# Side-chain changes in an antibody Fv modelled against FliW

The target was the flagellar assembly factor FliW from Candidatus Paracaedibacteraceae.

Target sequence (residues unprefixed): MNCETLSIPMTNPHLSERRVIMPQGIIGFGDIQHYTLTPLVLGEGTGLFWELQSVEDMDTSFILMSLPRLKIGETTISDLDFAAAIKHLGINPGDVETYLIISIEMDARGEKTVTANIRAPFVFHSASNRGWQVVLSDPKYPMAQVI

Starting Fv (heavy chain H: and light chain L:, each numbered sequentially): VH: EVQLQQSGPELVKPGASVKMSCKASGYRFTAFDLHWVKQKPGQGLEWIGYIDTYDGETKYNEKFKGKATLTSDKSSSTAYMELSSLTSEDSAVYYCARGTLFAYWGQGTLVTVSA VL: DIVMTQSPATLSVTPGDRVSLSCRASQSIIFSNHWYRQKSHESPRLLIKYVSSLASGIPSRFSGSGSGSDFTLSINSVEPEDVGVYYCQNVLSNTSTFGSGTKLEIK

In silico complex, binder last:
Amino acid sequence: MNCETLSIPMTNPHLSERRVIMPQGIIGFGDIQHYTLTPLVLGEGTGLFWELQSVEDMDTSFILMSLPRLKIGETTISDLDFAAAIKHLGINPGDVETYLIISIEMDARGEKTVTANIRAPFVFHSASNRGWQVVLSDPKYPMAQVI
Amino acid sequence: EVQLQQSGPELVKPGASVKMSCKASGYRFTAFDLHWVKQKPGQGLEWIGYIDTYDGETKYNEKFKGKATLTSDKSSSTAYMELSSLTSEDSAVYYCARGTLFAYWGQGTLVTVSA
Amino acid sequence: DIVMTQSPATLSVTPGDRVSLSCRASQSIIFSNHWYRQKSHESPRLLIKYVSSLASGIPSRFSGSGSGSDFTLSINSVEPEDVGVYYCQNVLSNTSTFGSGTKLEIK
């Protein structure tokens, strides 16, 4: 087994695929509930992105960025807002991994930009292999934050 | 099982038009865009455009604007491409493929333009 | 428009060889580079998605790598069934551009 393939922070030294059951799916894809979550390798550097891939449909895939302290750039999801958003799940905020769905968009000048959906993060509870896309209620959290 | 079934081969005269179909099955038709790709004999793949199967919006490669027209019919789960003002340069196999990753392709429709 | 330049145009190899196929984009790509193989008289088949992610059902001898504008598809031990034309692709705002292809042949 090769420990040198990725520089993924605080993960095991082997690449591993994790199964994810999403009882409510991703918004717009509520009928798709079974996914895999794996690090995405780009270049020889650290794994910044993850792939959430449907087991049920090869075209259904989302690129994620890890959000280990609820911070991305200068934007922070407050601990209170996050706790409120996941309260109905019955899971402690400290027990989940948090990710943002990433998109590539074109601006008005035709230039590529990378955006993150801060409004609706993906949370993964590894102890149960369950994931949810949760919605933050405060409009200060944008759906398309340039990063 | 996802399938994209395309209409059969067409032999047509220069100056005419041809309309081909791509019937989708095994998934919710409006959940994915459909793309069209041209391949001349012995040559590479050339992207033509896509249709948003939910609202009918289209986007075309500039090279194919005025040549190709994409439509779809939700009730029959079928996408269509019409090619107009045919010339010998339009002789090719035309594929439909489901976005976003083009994991599923139709079998292709051969169009032969012959005087 | 992004131009995808593939090299070499044709690659003749012996079974068991390790090979690498190159694809260069005219502009930087973040993660929307994909690879397809087309066997004679067949539709293209997705091999690699998002630079390095192996598509379902593709043998592990295939791998993808790269970043920025330079991308590589590798086959670590070519088999006779790998004959075909390999296309790289860029996707931007749901529009697509294919490279010109690399034909892989067995000597």

Every structure and outcome below reflects how a prediction model saw the interface, and none was measured in a laboratory.

## 1. H:R98I

H:R98I, in CDR-H3, was far inferior by the score to the starting design, the first template. The arginine had formed salt bridges with D57 and D59 in an acidic target loop. Isoleucine could offer no such pairing, which probably explained why the mutant could not be placed reliably on FliW.

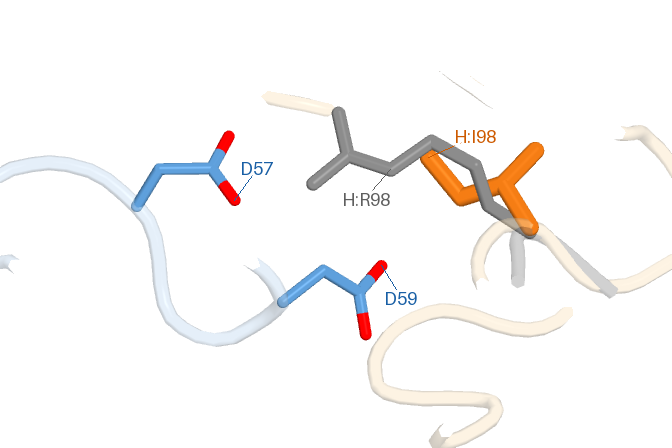
H:R98I overlaid on the template's pose near D57 and D59, with the old side chain gray, the new one orange and target residues blue. The close-ups each come from a single predicted structure, whose polar contacts are dashed; the text goes by what most predictions agree on, which may be fewer bonds.

## 2. L:V51I

The CDR-L2 change L:V51I was predicted to be harmful. Valine had rested against L42, whereas isoleucine, although larger, only grazed it. The extra carbon apparently fitted this spot poorly.

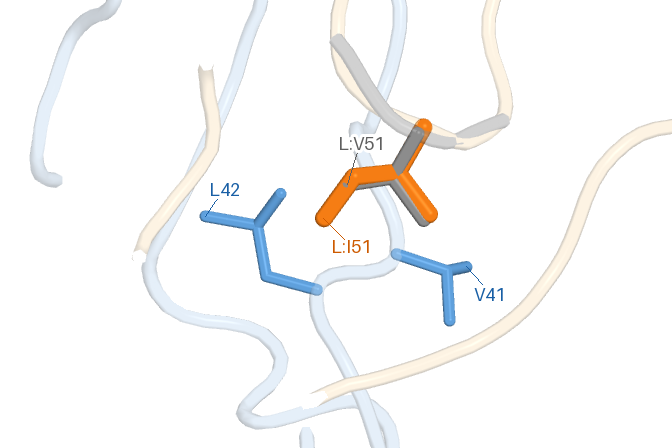
L:V51I beside target residues V41 and L42.

## 3. H:R98L

H:R98L was predicted to destabilize the complex severely. The salt bridges to D57 and D59 were again forfeited, and no dependable binding mode emerged. Two differently branched hydrocarbons had fared alike, pointing to the missing charge as the cause.

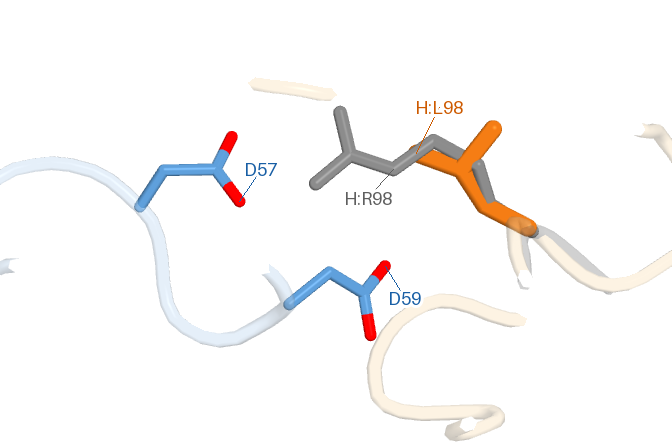
H:R98L overlaid on the template's pose, with target residues D57 and D59.

## 4. H:F102Y and L:Y50F

Together, H:F102Y and L:Y50F were far inferior by the score. Either ring at H:102 only skimmed D59, while L:F50 kept the tyrosine's packing on L40, E51 and I63 and added S61. These contacts did not explain the drop, and neither change could be blamed alone.

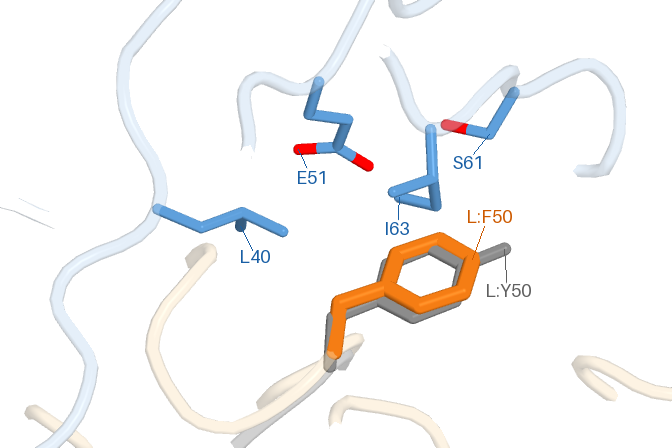
L:Y50F among target residues L40, E51, S61 and I63.

## 5. H:Y104F and L:F31I

The pair H:Y104F and L:F31I was predicted to be harmless but no improvement, so the template stood. H:Y104 had lain against M58 and D59, whereas phenylalanine merely brushed D57 and D59. L:I31 kept L42 and I104 but exchanged I63 and I102 for F49, suggesting that this hydrophobic patch could accept more than one nonpolar shape.

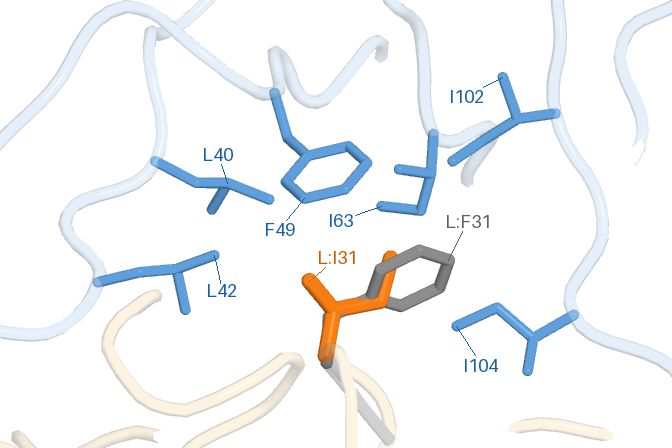
L:F31I with target residues L40, L42, F49, I63, I102 and I104.

## 6. H:A31R and H:F102W

The mutant carrying H:A31R and H:F102W was superior by the score and became the template. In CDR-H1, where alanine had lacked a stable contact, H:R31 hydrogen-bonded to the G28 backbone, lay against F29 and formed a salt bridge with the target's D31. H:W102 turned a marginal contact with D59 into a hydrogen bond through its own backbone. Arginine's reach and charge plausibly suited this second acidic site, although the two contributions were not separated.

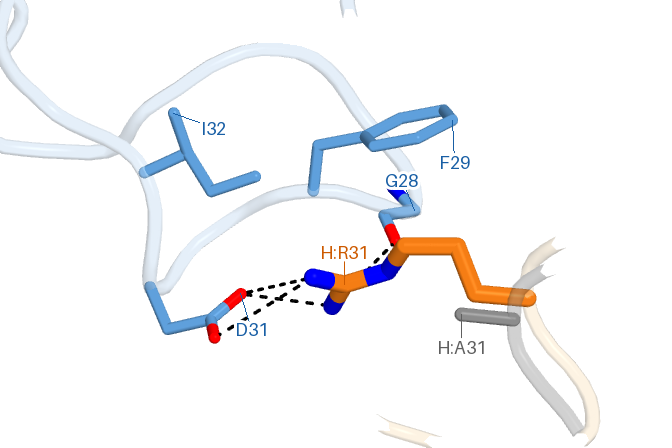
H:A31R with target residues G28, F29, D31 and I32.

## 7. H:A103M and L:S53G

Combining H:A103M with L:S53G was predicted to destabilize the complex. Methionine touched M58 and D59 but lacked alanine's backbone hydrogen bond to D59, and glycine gave up serine's hydrogen bond to E51. H:L101 also lost its packing on D59, and H:Y104 its hold on M58. New contacts of L:F31 with L40 and L:K49 with E51 seemingly did not compensate.

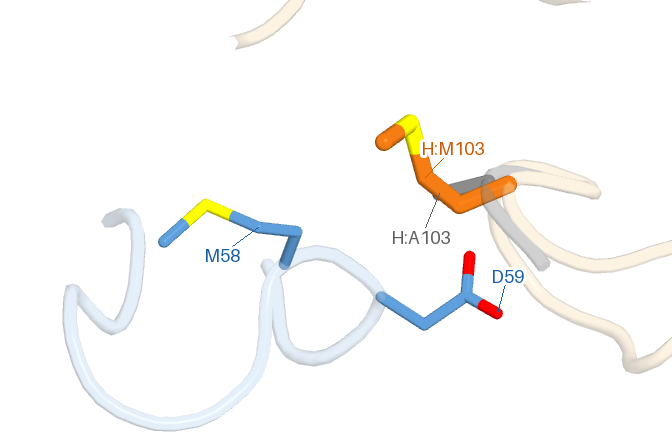
H:A103M beside target residues M58 and D59.

## 8. H:R98K

H:R98K was about level with the template by the score and was not kept. Lysine preserved the salt bridges to D57 and D59, though not arginine's packing on D59, while H:F32 shifted from F29 to T60. Set beside the isoleucine and leucine mutants, this implied that positive charge was the main requirement here.

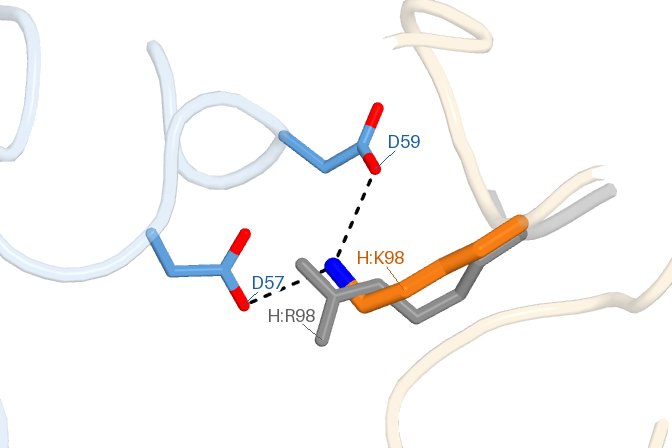
H:R98K with target residues D57 and D59.

## 9. H:Y104L and L:S52H

H:Y104L with L:S52H was predicted to be harmful. Leucine made a backbone hydrogen bond to D59 but surrendered tyrosine's bond to the M58 backbone and its packing on both residues. Histidine lost serine's bond to the V41 backbone and found no lasting partner. Amid other packing shifts, the hydrogen bonds from L:S53 to E51 and L:G66 to G43 disappeared, perhaps because the bulkier histidine displaced this edge of the light chain.

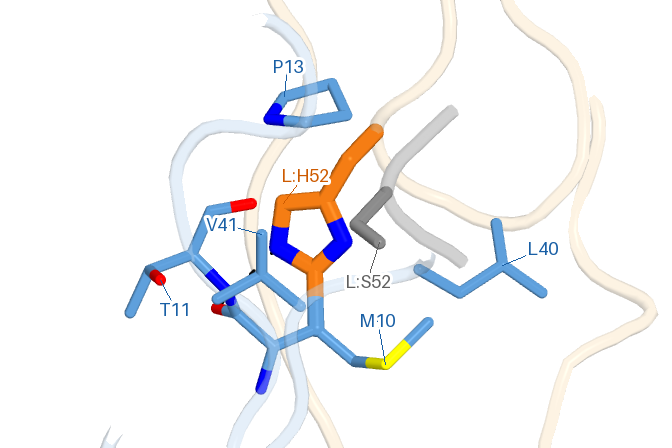
L:S52H with target residues M10, T11, P13, L40 and V41.

## 10. H:F32L and L:Y50F

The mutant with H:F32L and L:Y50F was inferior by the score. H:F32 had covered F29, D57 and D59, but leucine scarcely reached D59. H:R31 lost its bond to G28, although H:T100 gained one to the D59 backbone. L:F50 retained the tyrosine's partners, so the missing H:F32 ring was the more visible cause, but both mutants containing L:Y50F had done poorly, and the hydroxyl may also have mattered.

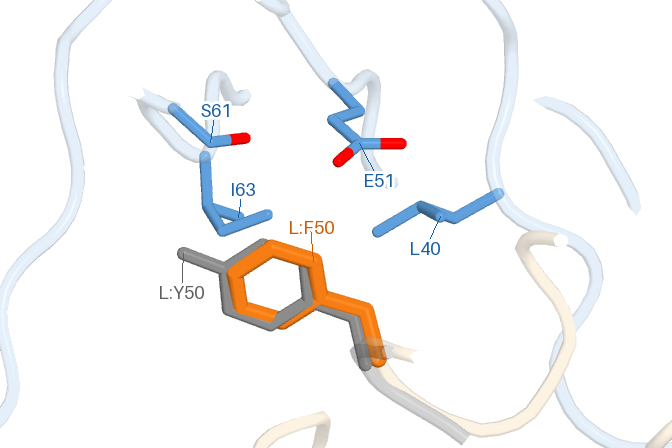
L:Y50F against target residues L40, E51, S61 and I63.

## 11. H:L101Y

H:L101Y was predicted to be very harmful. Tyrosine kept leucine's backbone hydrogen bond and packing with D59, and added packing and a hydrogen bond at S61. However, H:R31 lost its bond to G28 and H:F32 left F29. The larger CDR-H3 residue may have gained local contacts at the expense of how CDR-H1 was seated.

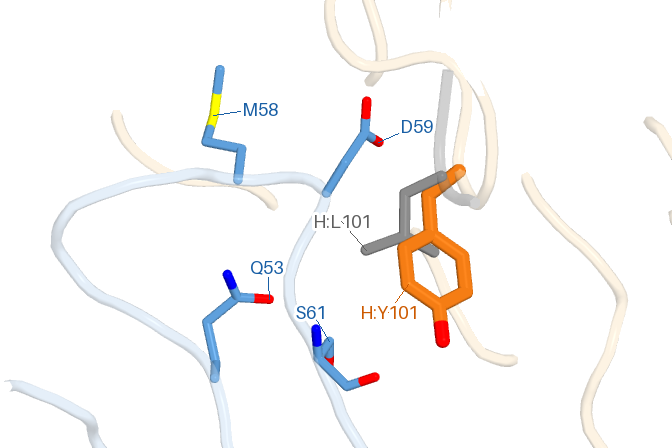
H:L101Y with target residues Q53, M58, D59 and S61.

## 12. H:T100E and L:S93N

H:T100E and L:S93N together were predicted to destabilize the complex greatly. The original residues had only grazed D59 and M106, respectively, and the mutant's placement was too uncertain to assign contacts. Repulsion between glutamate and the acidic loop was a plausible cause, though not an isolated one.

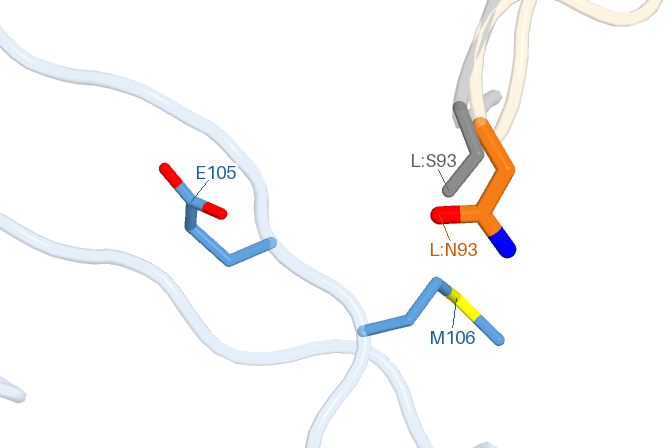
L:S93N overlaid on the template's pose, near target residues E105 and M106.

## 13. L:I30L

L:I30L, in CDR-L1, was predicted to be helpful and was carried forward. Isoleucine had contacted I104 and V114, and leucine kept only I104. Elsewhere, L:F31 gained L40, L:S67 gained L42 and L:L92 gained I104. Moving the side-chain branch may have let the light chain settle more closely onto this hydrophobic surface.

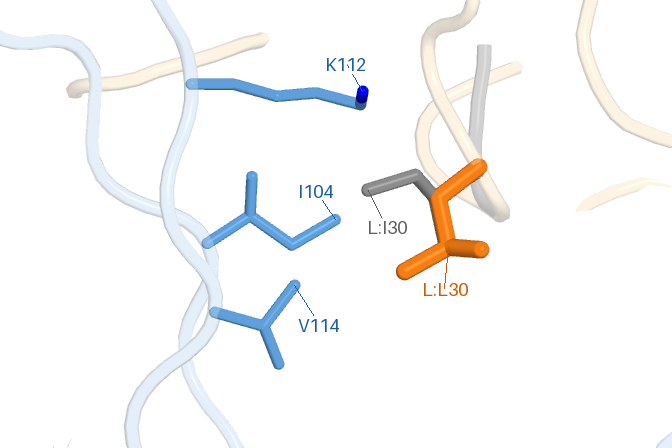
L:I30L with target residues I104, K112 and V114.

## 14. L:S93D

By the score, the CDR-L3 change L:S93D was inferior to the new template. There, serine had hydrogen-bonded to the M106 backbone, whereas aspartate only leaned on M106, and L:S67 parted from L42. The lost bond, and possibly a negative charge near E105, could account for the decline.

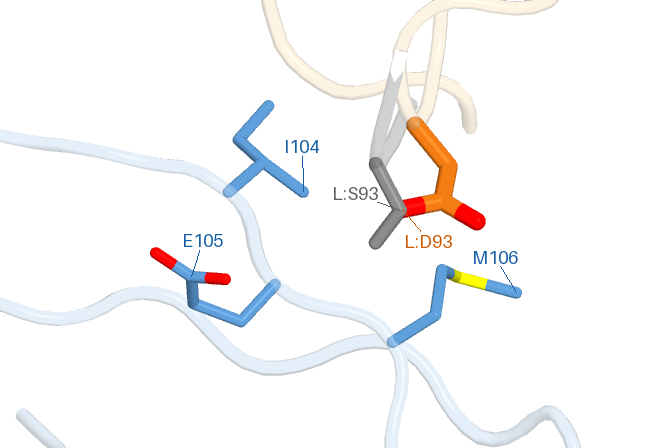
L:S93D beside target residues I104, E105 and M106.

## 15. L:S53L and L:V91K

L:S53L with L:V91K was predicted to stabilize the complex, and both changes entered the template. Leucine traded serine's hydrogen bond to E51 for packing on L40 and E51, supplying nonpolar surface that glycine had not offered. Neither residue at L:91 contacted FliW consistently, although an indirect effect remained possible. L:K49 and L:L92 gained packing on E51 and E105, respectively, and the H:L101 side chain moved from D59 to S61, while L:S52 lost packing on V41 and L:S93 its bond to M106.

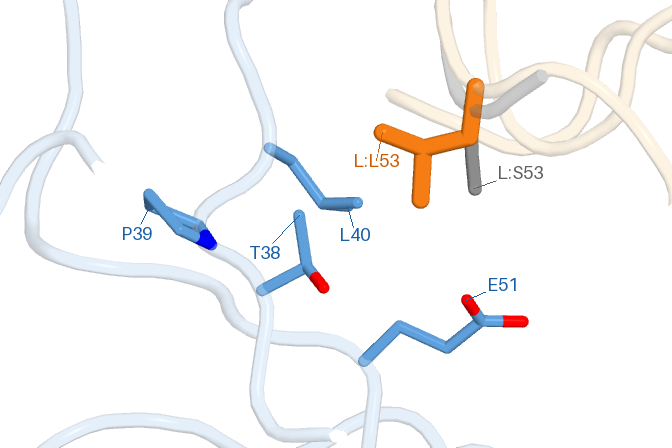
L:S53L with target residues T38, P39, L40 and E51.

## 16. H:A103K

H:A103K was inferior by the score. Lysine kept alanine's contact with M58 and backbone bond to D59 but formed no salt bridge. H:L101 regained packing on D59, while H:Y104 lost its packing on M58. Methionine at H:103 had been accompanied by the same loss, suggesting that long side chains here crowded the neighbouring tyrosine.

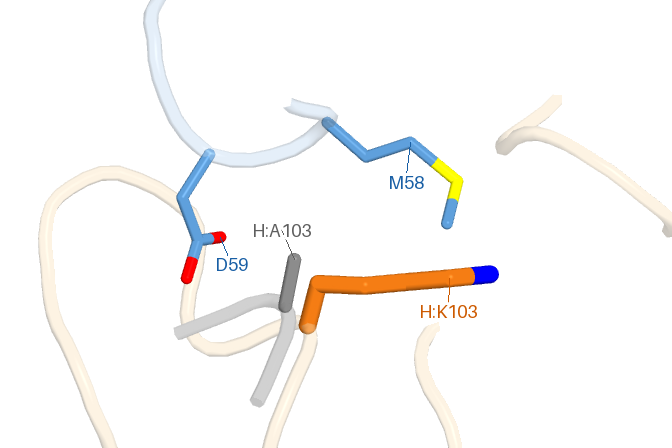
H:A103K beside target residues M58 and D59.

## The final design and what the predictions favored

The best design carried H:A31R, H:F102W, L:I30L, L:S53L and L:V91K. It was far superior to the start by the score, and its interface was predicted with confidence.

Final Fv: VH: EVQLQQSGPELVKPGASVKMSCKASGYRFTRFDLHWVKQKPGQGLEWIGYIDTYDGETKYNEKFKGKATLTSDKSSSTAYMELSSLTSEDSAVYYCARGTLWAYWGQGTLVTVSA VL: DIVMTQSPATLSVTPGDRVSLSCRASQSILFSNHWYRQKSHESPRLLIKYVSLLASGIPSRFSGSGSGSDFTLSINSVEPEDVGVYYCQNKLSNTSTFGSGTKLEIK

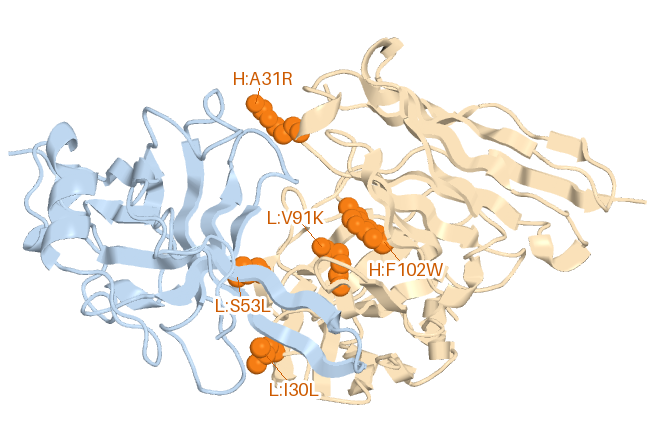
The final complex, with FliW pale blue, the Fv pale orange and side chains that differ from the start as orange spheres.

On the heavy chain, the predictions favored positive charge placed directly against the target's aspartates: arginine or lysine at H:98 for D57 and D59, and H:R31, introduced alongside H:W102, for D31. The backbone of H:101 to H:103 also held D59, flanked by aromatic residues at H:32 and H:104.

On the light chain, they favored well-fitted hydrophobic residues: leucine at L:30 and L:92 near I104, a nonpolar side chain at L:31, valine at L:51 on L42, and L:Y50 and L:L53 (tested with L:K91) over L40 and E51. L:K49 supplied the countercharge to E51.

They disfavored aliphatic residues at H:98, tyrosine at H:101, lysine at H:103, isoleucine at L:51 and aspartate at L:93. Paired changes argued less firmly against glutamate at H:100, methionine at H:103, histidine at L:52, glycine at L:53, and removing the L:Y50 hydroxyl or the rings at H:32 and H:104.